User: The target is a PqqD family protein from Acidobacteriota.

Target sequence: MRPIARTNDLVVKRDTGQLYIEDVVNRKYIFLNPTSAYVWEKCDGKKDESAIAQEMGKDLGVDVSESFVSQIMNNLFAEELLVPEFM

Starting nanobody: QVQLVESGGGLVQAGGSLRLSCAASGFTISNSELWWYRQAPGKEREWVAAIIDGGDATWYADSVKGRFTISRDNAKNTVYLQMNSLKPEDTAVYYCNVSRYNSRGRLENYWGQGTQVTVSA

In silico complex, binder last:
Amino acid sequence: MRPIARTNDLVVKRDTGQLYIEDVVNRKYIFLNPTSAYVWEKCDGKKDESAIAQEMGKDLGVDVSESFVSQIMNNLFAEELLVPEFM
Amino acid sequence: QVQLVESGGGLVQAGGSLRLSCAASGFTISNSELWWYRQAPGKEREWVAAIIDGGDATWYADSVKGRFTISRDNAKNTVYLQMNSLKPEDTAVYYCNVSRYNSRGRLENYWGQGTQVTVSA
């Protein structure tokens, strides 16, 4: 799956690499730490978990597992911050 | 009941070294993302080092890469920051931070109170 970061109806505040997001429609606040923010920003409809883990590993200089990225993506979907590529 | 307590800060001359500790209680650190942040006077708090992916990966800000090393001791439930080749611009309050998923699968964020590091020219 190659999801897309949702952009509508969100108020995003960046602080110390962390994101504090108000979802205006769902009336909730969502916290993303820097790893979660990284994954969210890479979701452009063209990358799956494997591609993001590979890019993250290159940026960090160490291997990053697909399961780590998958856990983050599952959280982002649960928070309604991702849109599937074909919806 | 999560508590994080930093220690090991102090005054050091440029070129020197310090080791910071962060003792955690109320949870085990092995299942968490572990972070060090710092805040210099008049500046925003910034992350400098992290242990992620179950301890298999470390991440460093460009400004500290090669000089700082984050590590952990699971038996002591403690996170460390080894700071070498210190510069005056490293002067800041250093904070330990833990991010973890709660029982509902939501990301939570915990902070220590900080320890002062001062690097004199």

Every structure, gain and loss discussed here is a computed estimate, not a measurement.

The first round makes the swaps E33D and S99T, numbering the nanobody sequentially. In CDR1, E33 hydrogen-bonds to target T35 and rests against F68, while S99 in CDR3 grazes target N33. How would you characterise the effect on binding?

Reply: Very unfavourable: predicted binding suffers badly, and no reliable pose emerges. Aspartate keeps the charge but is a carbon shorter, so it may not reach T35, though S99T could also contribute. The starting design remains the reference, the best so far.

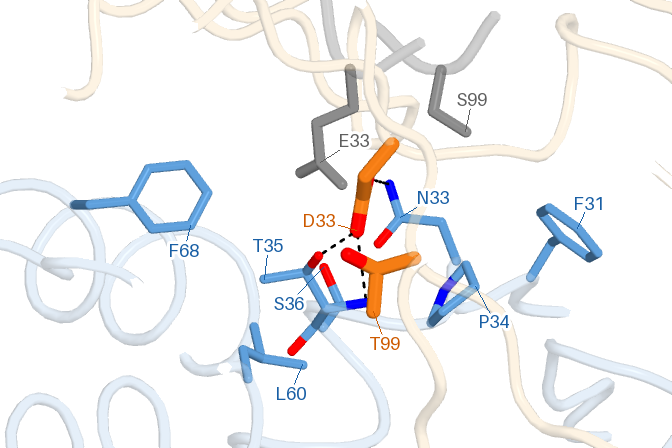
E33D and S99T near target N33, T35 and F68, with old side chains gray, new ones orange and target residues blue. Only one of the repeated predictions is pictured each time, with dashes for its possible hydrogen bonds; only those that persist from model to model count as bonds in the text.

User: Next come I52L, D53E and Y101F. In CDR2, I52 lies against target T35 and F68, and D53 touches F68 and hydrogen-bonds to the side chain and backbone of S65. Y101 in CDR3 contacts target N75. Does binding improve on the reference?

Reply: No, predicted binding declines steeply, and the binder cannot be placed with confidence. All three swaps are conservative, which suggests that exact shape or hydrogen-bond geometry matters at one or more of these positions.

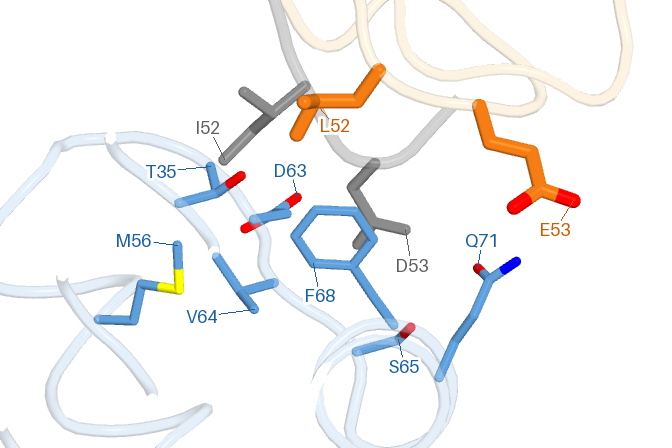
I52L and D53E near target T35, S65 and F68.

User: Do E33M, S99I and R106K improve or worsen binding? E33 and S99 sit as before, and R106 in CDR3 forms a salt bridge with target E79, close to the like-charged K28.

Reply: They worsen it greatly in the prediction, leaving no dependable pose. Methionine has roughly glutamate's length but lacks its carboxylate, so losing the T35 bond is one possible cause.

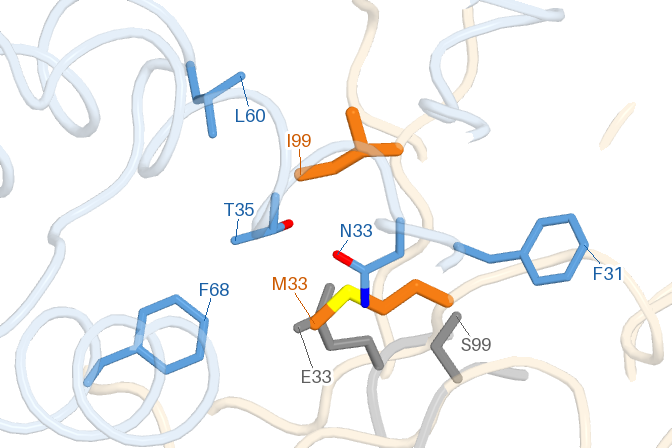
E33M and S99I near target N33, T35 and F68.

User: Are E33R, D53S and G105N an upgrade? E33 and D53 bond to target T35 and S65 respectively, and G105 in CDR3 brushes target N75.

Reply: No, they are a large predicted downgrade, with the pose uncertain. Two acidic groups that accept hydrogen bonds disappear together, which plausibly loosens the grip around target F68.

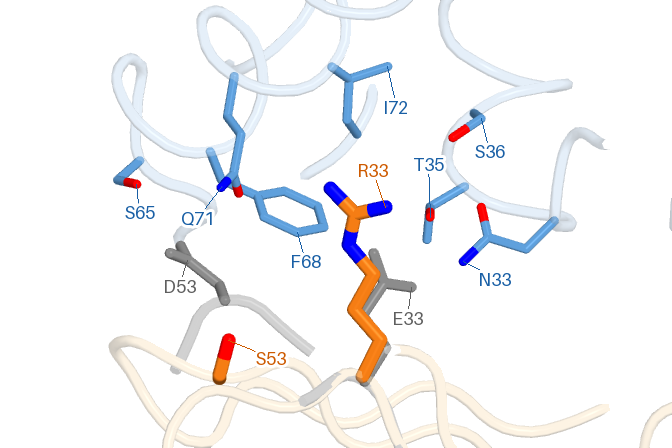
E33R and D53S, laid onto the earlier design's pose, near target T35, S65 and F68.

User: Characterise T58L with E108D. T58 in CDR2 only skims target V62, and E108 in CDR3 has no lasting target contact.

Reply: Favourable: predicted binding improves, and this becomes the reference. L58 still only skims V62, and D108 makes no lasting contact either. Elsewhere, binder R106 gains a hydrogen bond to the backbone of target A78, while binder E33 and I52 lose their links to T35. These contacts don't clearly explain the gain.

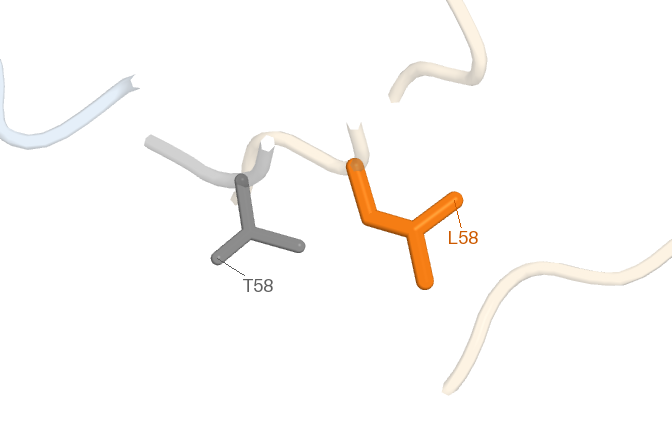
T58L, with no target residue close enough to be drawn.

User: Compared with that reference, do W35T, D53H and N109L bind better? W35 in CDR1 lies against target N33 and P34, D53 holds target S65, and N109 in CDR3 lightly touches target F31.

Reply: No, computed binding falls sharply, with no convincing pose. Threonine cannot cover P34 as a broad indole ring does, and histidine may not reproduce aspartate's bonds to S65. Either could account for the loss.

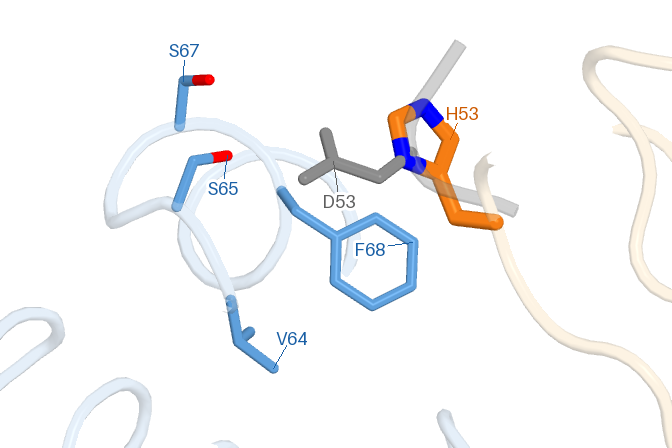
D53H near target S65 and F68.

User: Which way do D53N and Y101V move binding? D53 still bonds to target S65, and Y101 now contacts target Q71 and N75.

Reply: They are predicted to worsen it severely, and the pose is unresolved. Asparagine keeps aspartate's shape but trades an acceptor oxygen for a donor group, which may suit the S65 backbone poorly. Valine may also be too short to replace tyrosine against the helix.

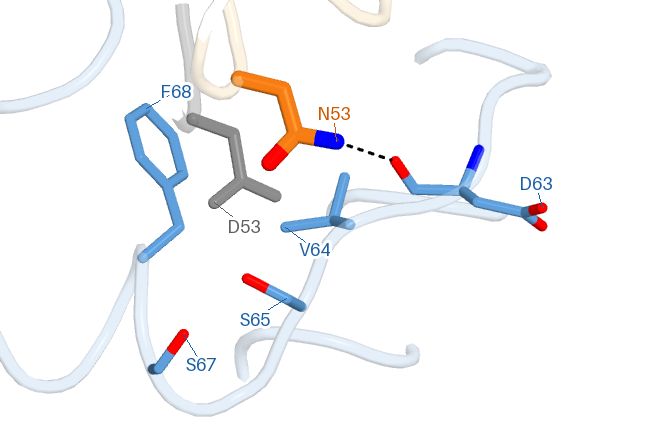
D53N near target S65 and F68.

User: Is R106E with L107F an upgrade? R106 has its salt bridge to target E79 and its bond to the A78 backbone, with K28 nearby. Binder L107 grazes target N33 and N75.

Reply: No, it is a major predicted downgrade. E106 hardly meets E79, and the salt bridge and A78 bond are gone. F107 settles against target F31 and N33, and binder E33 and I52 regain T35, though Y101 loses Q71. Placing a negative charge by E79 probably outweighs the added contacts, but the charge reversal isn't tested alone.

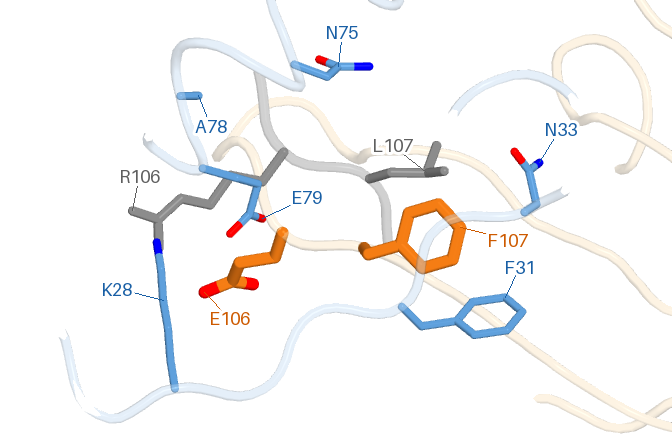
R106E and L107F near target F31, N33, A78 and E79.

User: What is the effect of E33R with A57G? In the reference, binder E33 hydrogen-bonds to target N33 and touches F68. A57 in CDR2 brushes the target loop from V62 to V64.

Reply: Strongly unfavourable: predicted binding suffers, and no trustworthy pose appears. Arginine is longer than glutamate and donates hydrogen bonds where glutamate accepts them, so it likely fits poorly. Glycine might also loosen CDR2.

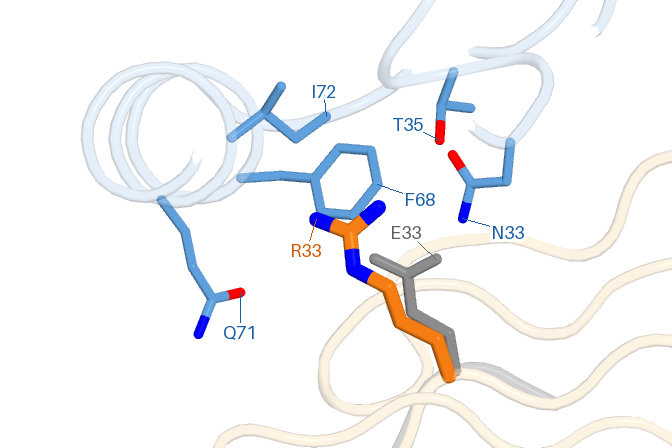
E33R, laid onto the earlier design's pose, near target N33, T35 and F68.

User: Does W59I alone beat the reference? W59 in CDR2 covers target P34, T35, L60 and V62, and hydrogen-bonds to the L60 backbone.

Reply: Yes, predicted binding improves, and W59I is carried forward. I59 keeps only L60 and V62, aliphatic partners that suit it. Binder E33 recovers its bond to T35, I52 returns to T35, and A57 closes on V62, although E46 loses target T16 and R106 loses its A78 bond. The smaller side chain may let its neighbours sit closer to the target.

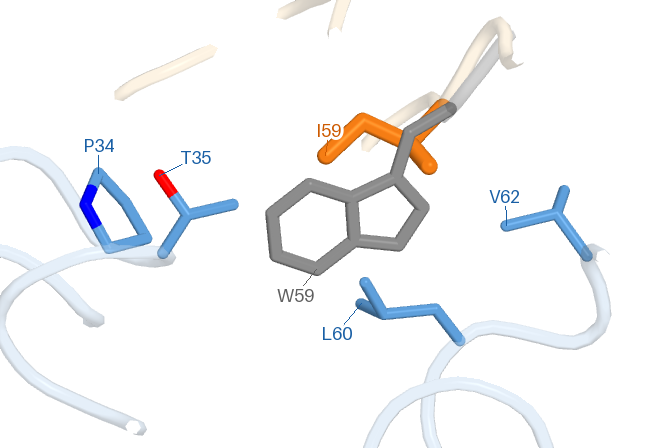
W59I near target P34, T35, L60 and V62.

User: Does E33D by itself help or hurt? E33 again bonds to target T35 and rests against F68.

Reply: It worsens predicted binding. D33 hydrogen-bonds to target N33 but reaches neither T35 nor F68. The charge is unchanged, so glutamate's extra length appears to matter.

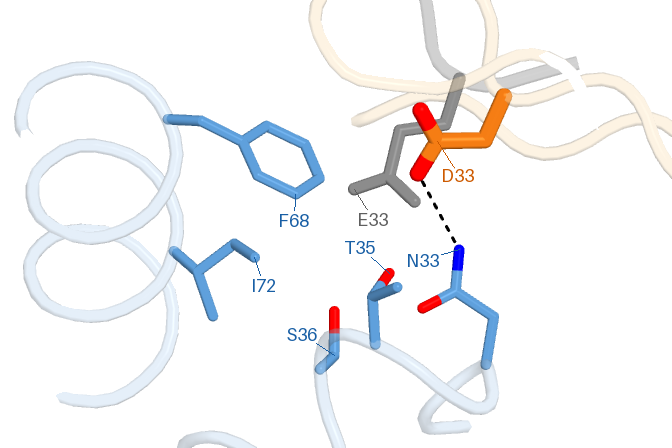
E33D near target N33, T35 and F68.

User: Are Y101D and G105M an upgrade? Y101 leans on target N75, and G105 sits lightly by N75 and A78.

Reply: No, they are a steep predicted downgrade. The pose shifts: D101 hydrogen-bonds to target Q71, M105 just grazes target I30, F31 and E79, and binder E44 no longer sits near the like-charged target D15. The new bond apparently cannot offset losing the ring, adding bulk at the glycine, or both.

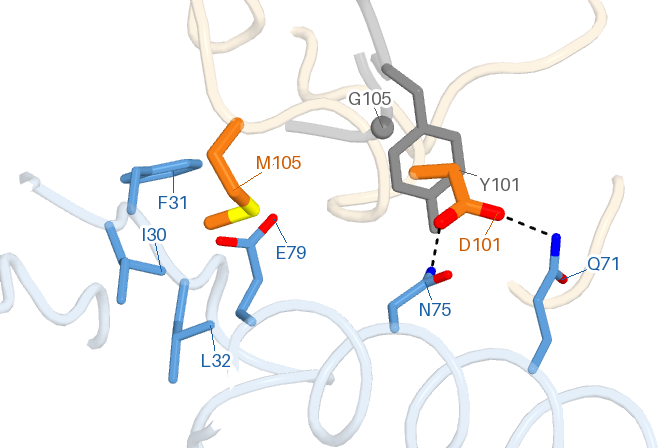
Y101D and G105M, with the old binder laid onto the new pose, near target F31, Q71, N75 and E79.

User: How would you characterise N97H with R106W? Binder N97 has no persistent target contact, and R106 now simply lies against target E79.

Reply: Unfavourable: predicted binding drops. H97 gains contact with target F31, and W106 still meets E79. Removing the positive charge beside E79 may be the cost, although burying a larger residue at 97 could matter too.

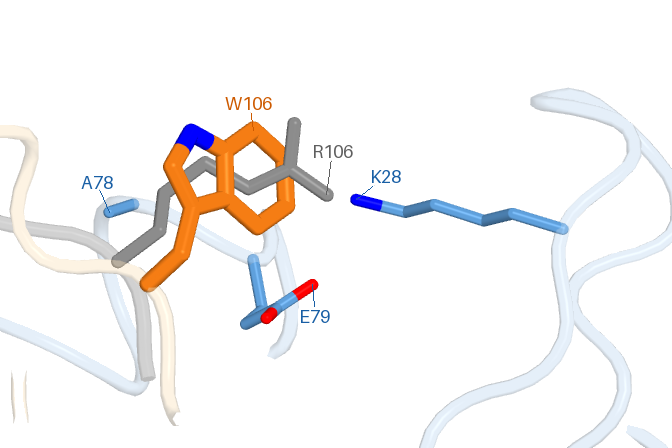
R106W near target K28, A78 and E79.

User: Do D56G, R106K and L107A improve on the reference? D56 in CDR2 makes no regular target contact, R106 touches target E79, and L107 skims target S36 and E79.

Reply: Yes, predicted binding improves, and all three join the reference. G56 remains out of contact. K106 lies along target A78 and E79, despite the like-charged K28 nearby, and the backbone of A107 hydrogen-bonds to target N75. Binder E46 also regains target T16. Lysine preserves the positive charge and alanine may let the loop approach the helix, but no single swap can take the credit.

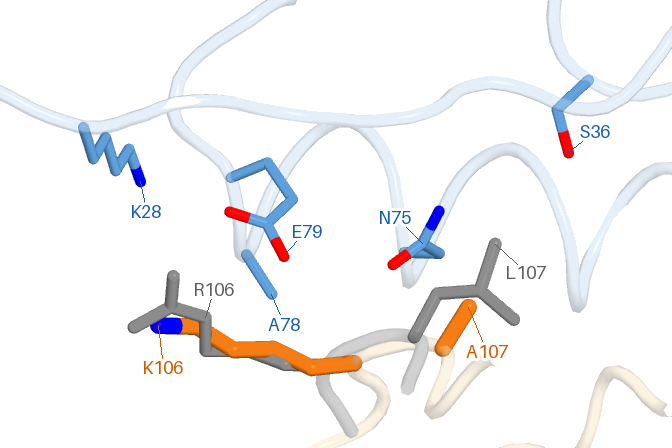
R106K and L107A near target K28, N75, A78 and E79.

User: Do W35N and Y101K strengthen or weaken binding? W35 spans target N33, P34 and T35, and Y101 lies against target Q71 and N75.

Reply: They weaken predicted binding drastically, and no credible pose remains. Both swaps replace an aromatic ring with a polar or charged side chain, probably giving up broad, flat contact surfaces.

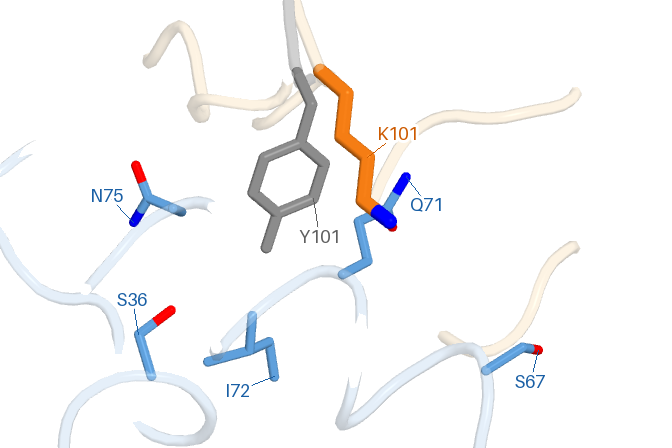
Y101K, laid onto the earlier design's pose, near target Q71 and N75.

User: Are E33A, Y101I and G105S an upgrade? Binder E33 bonds to target N33 and T35 and touches F68, Y101 contacts Q71 and N75, and G105 brushes N74, N75 and A78.

Reply: No, they are a large predicted downgrade, without a settled pose. Alanine cannot form glutamate's side-chain bonds, and branched isoleucine is unlikely to mimic a flat ring. Their separate effects are unknown.

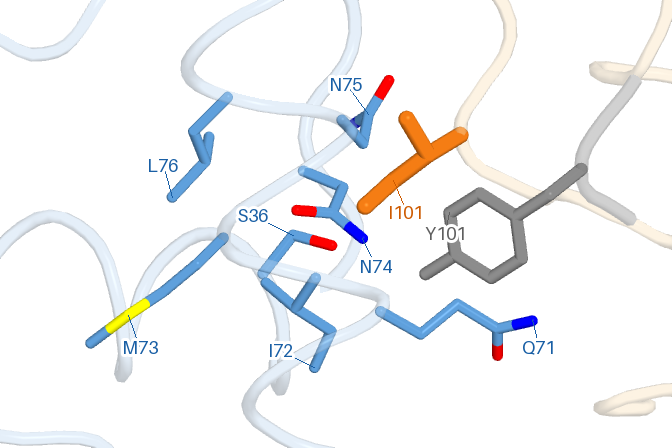
Y101I, laid onto the earlier design's pose, near target Q71, I72 and N75.

User: Characterise E33W on its own, replacing the glutamate that links target N33, T35 and F68.

Reply: Very unfavourable: predicted binding suffers heavily, and the model finds no secure placement. Tryptophan might seem a good partner for F68, but it is bulky and cannot accept hydrogen bonds as a carboxylate does. This site seems to need both glutamate's reach and its chemistry.

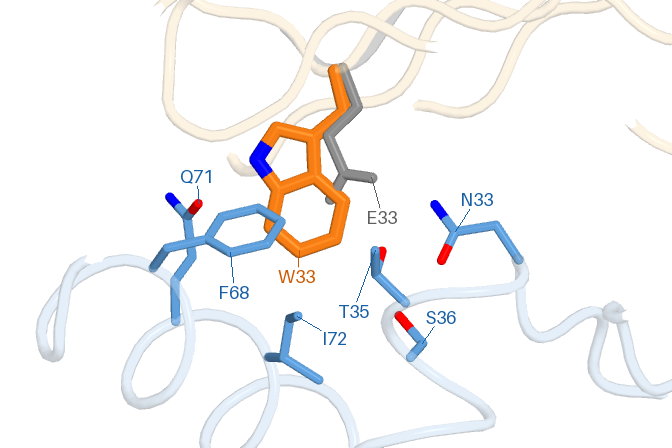
E33W, laid onto the earlier design's pose, near target N33, T35 and F68.

User: Which design is best overall, and what does this target want?

Reply: The best carries D56G, T58L, W59I, R106K, L107A and E108D. Its predicted binding is far better than the starting design's, and its interface is modelled confidently.

Final sequence: QVQLVESGGGLVQAGGSLRLSCAASGFTISNSELWWYRQAPGKEREWVAAIIDGGGALIYADSVKGRFTISRDNAKNTVYLQMNSLKPEDTAVYYCNVSRYNSRGKADNYWGQGTQVTVSA

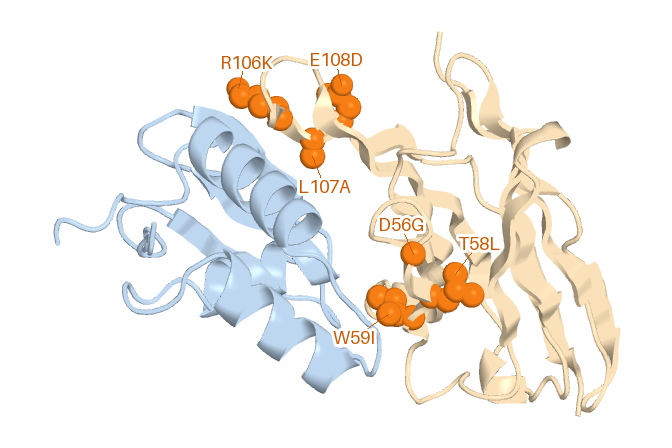
The whole final complex, with the target pale blue, the binder pale orange and side chains that differ from the start as orange spheres.

The predictions favour a preserved core around target N33, P34, T35 and F68. Binder position 33 has the clearest requirement, glutamate, since both a shorter acid and a bulky aromatic do worse as single swaps. They also favour keeping W35 over target P34, I52 against T35 and F68, D53 bonded to S65, and Y101 along Q71 and N75, though these positions only ever change alongside others.

Around that core, they favour isoleucine over tryptophan at binder 59, facing target L60 and V62. In CDR3, the preferred combination is a positive residue at 106 beside target E79 and a small one at 107, whose backbone bonds to N75. Framework residues complete the interface, with Y37 and R45 at target Q18, W47 at P34 and W111 at F31.

The predictions argue against replacing glutamate at 33, disturbing the aspartate at 53, stripping the rings from 35 and 101, or putting an acid at 106, and a new contact elsewhere is no guarantee of making up for such changes.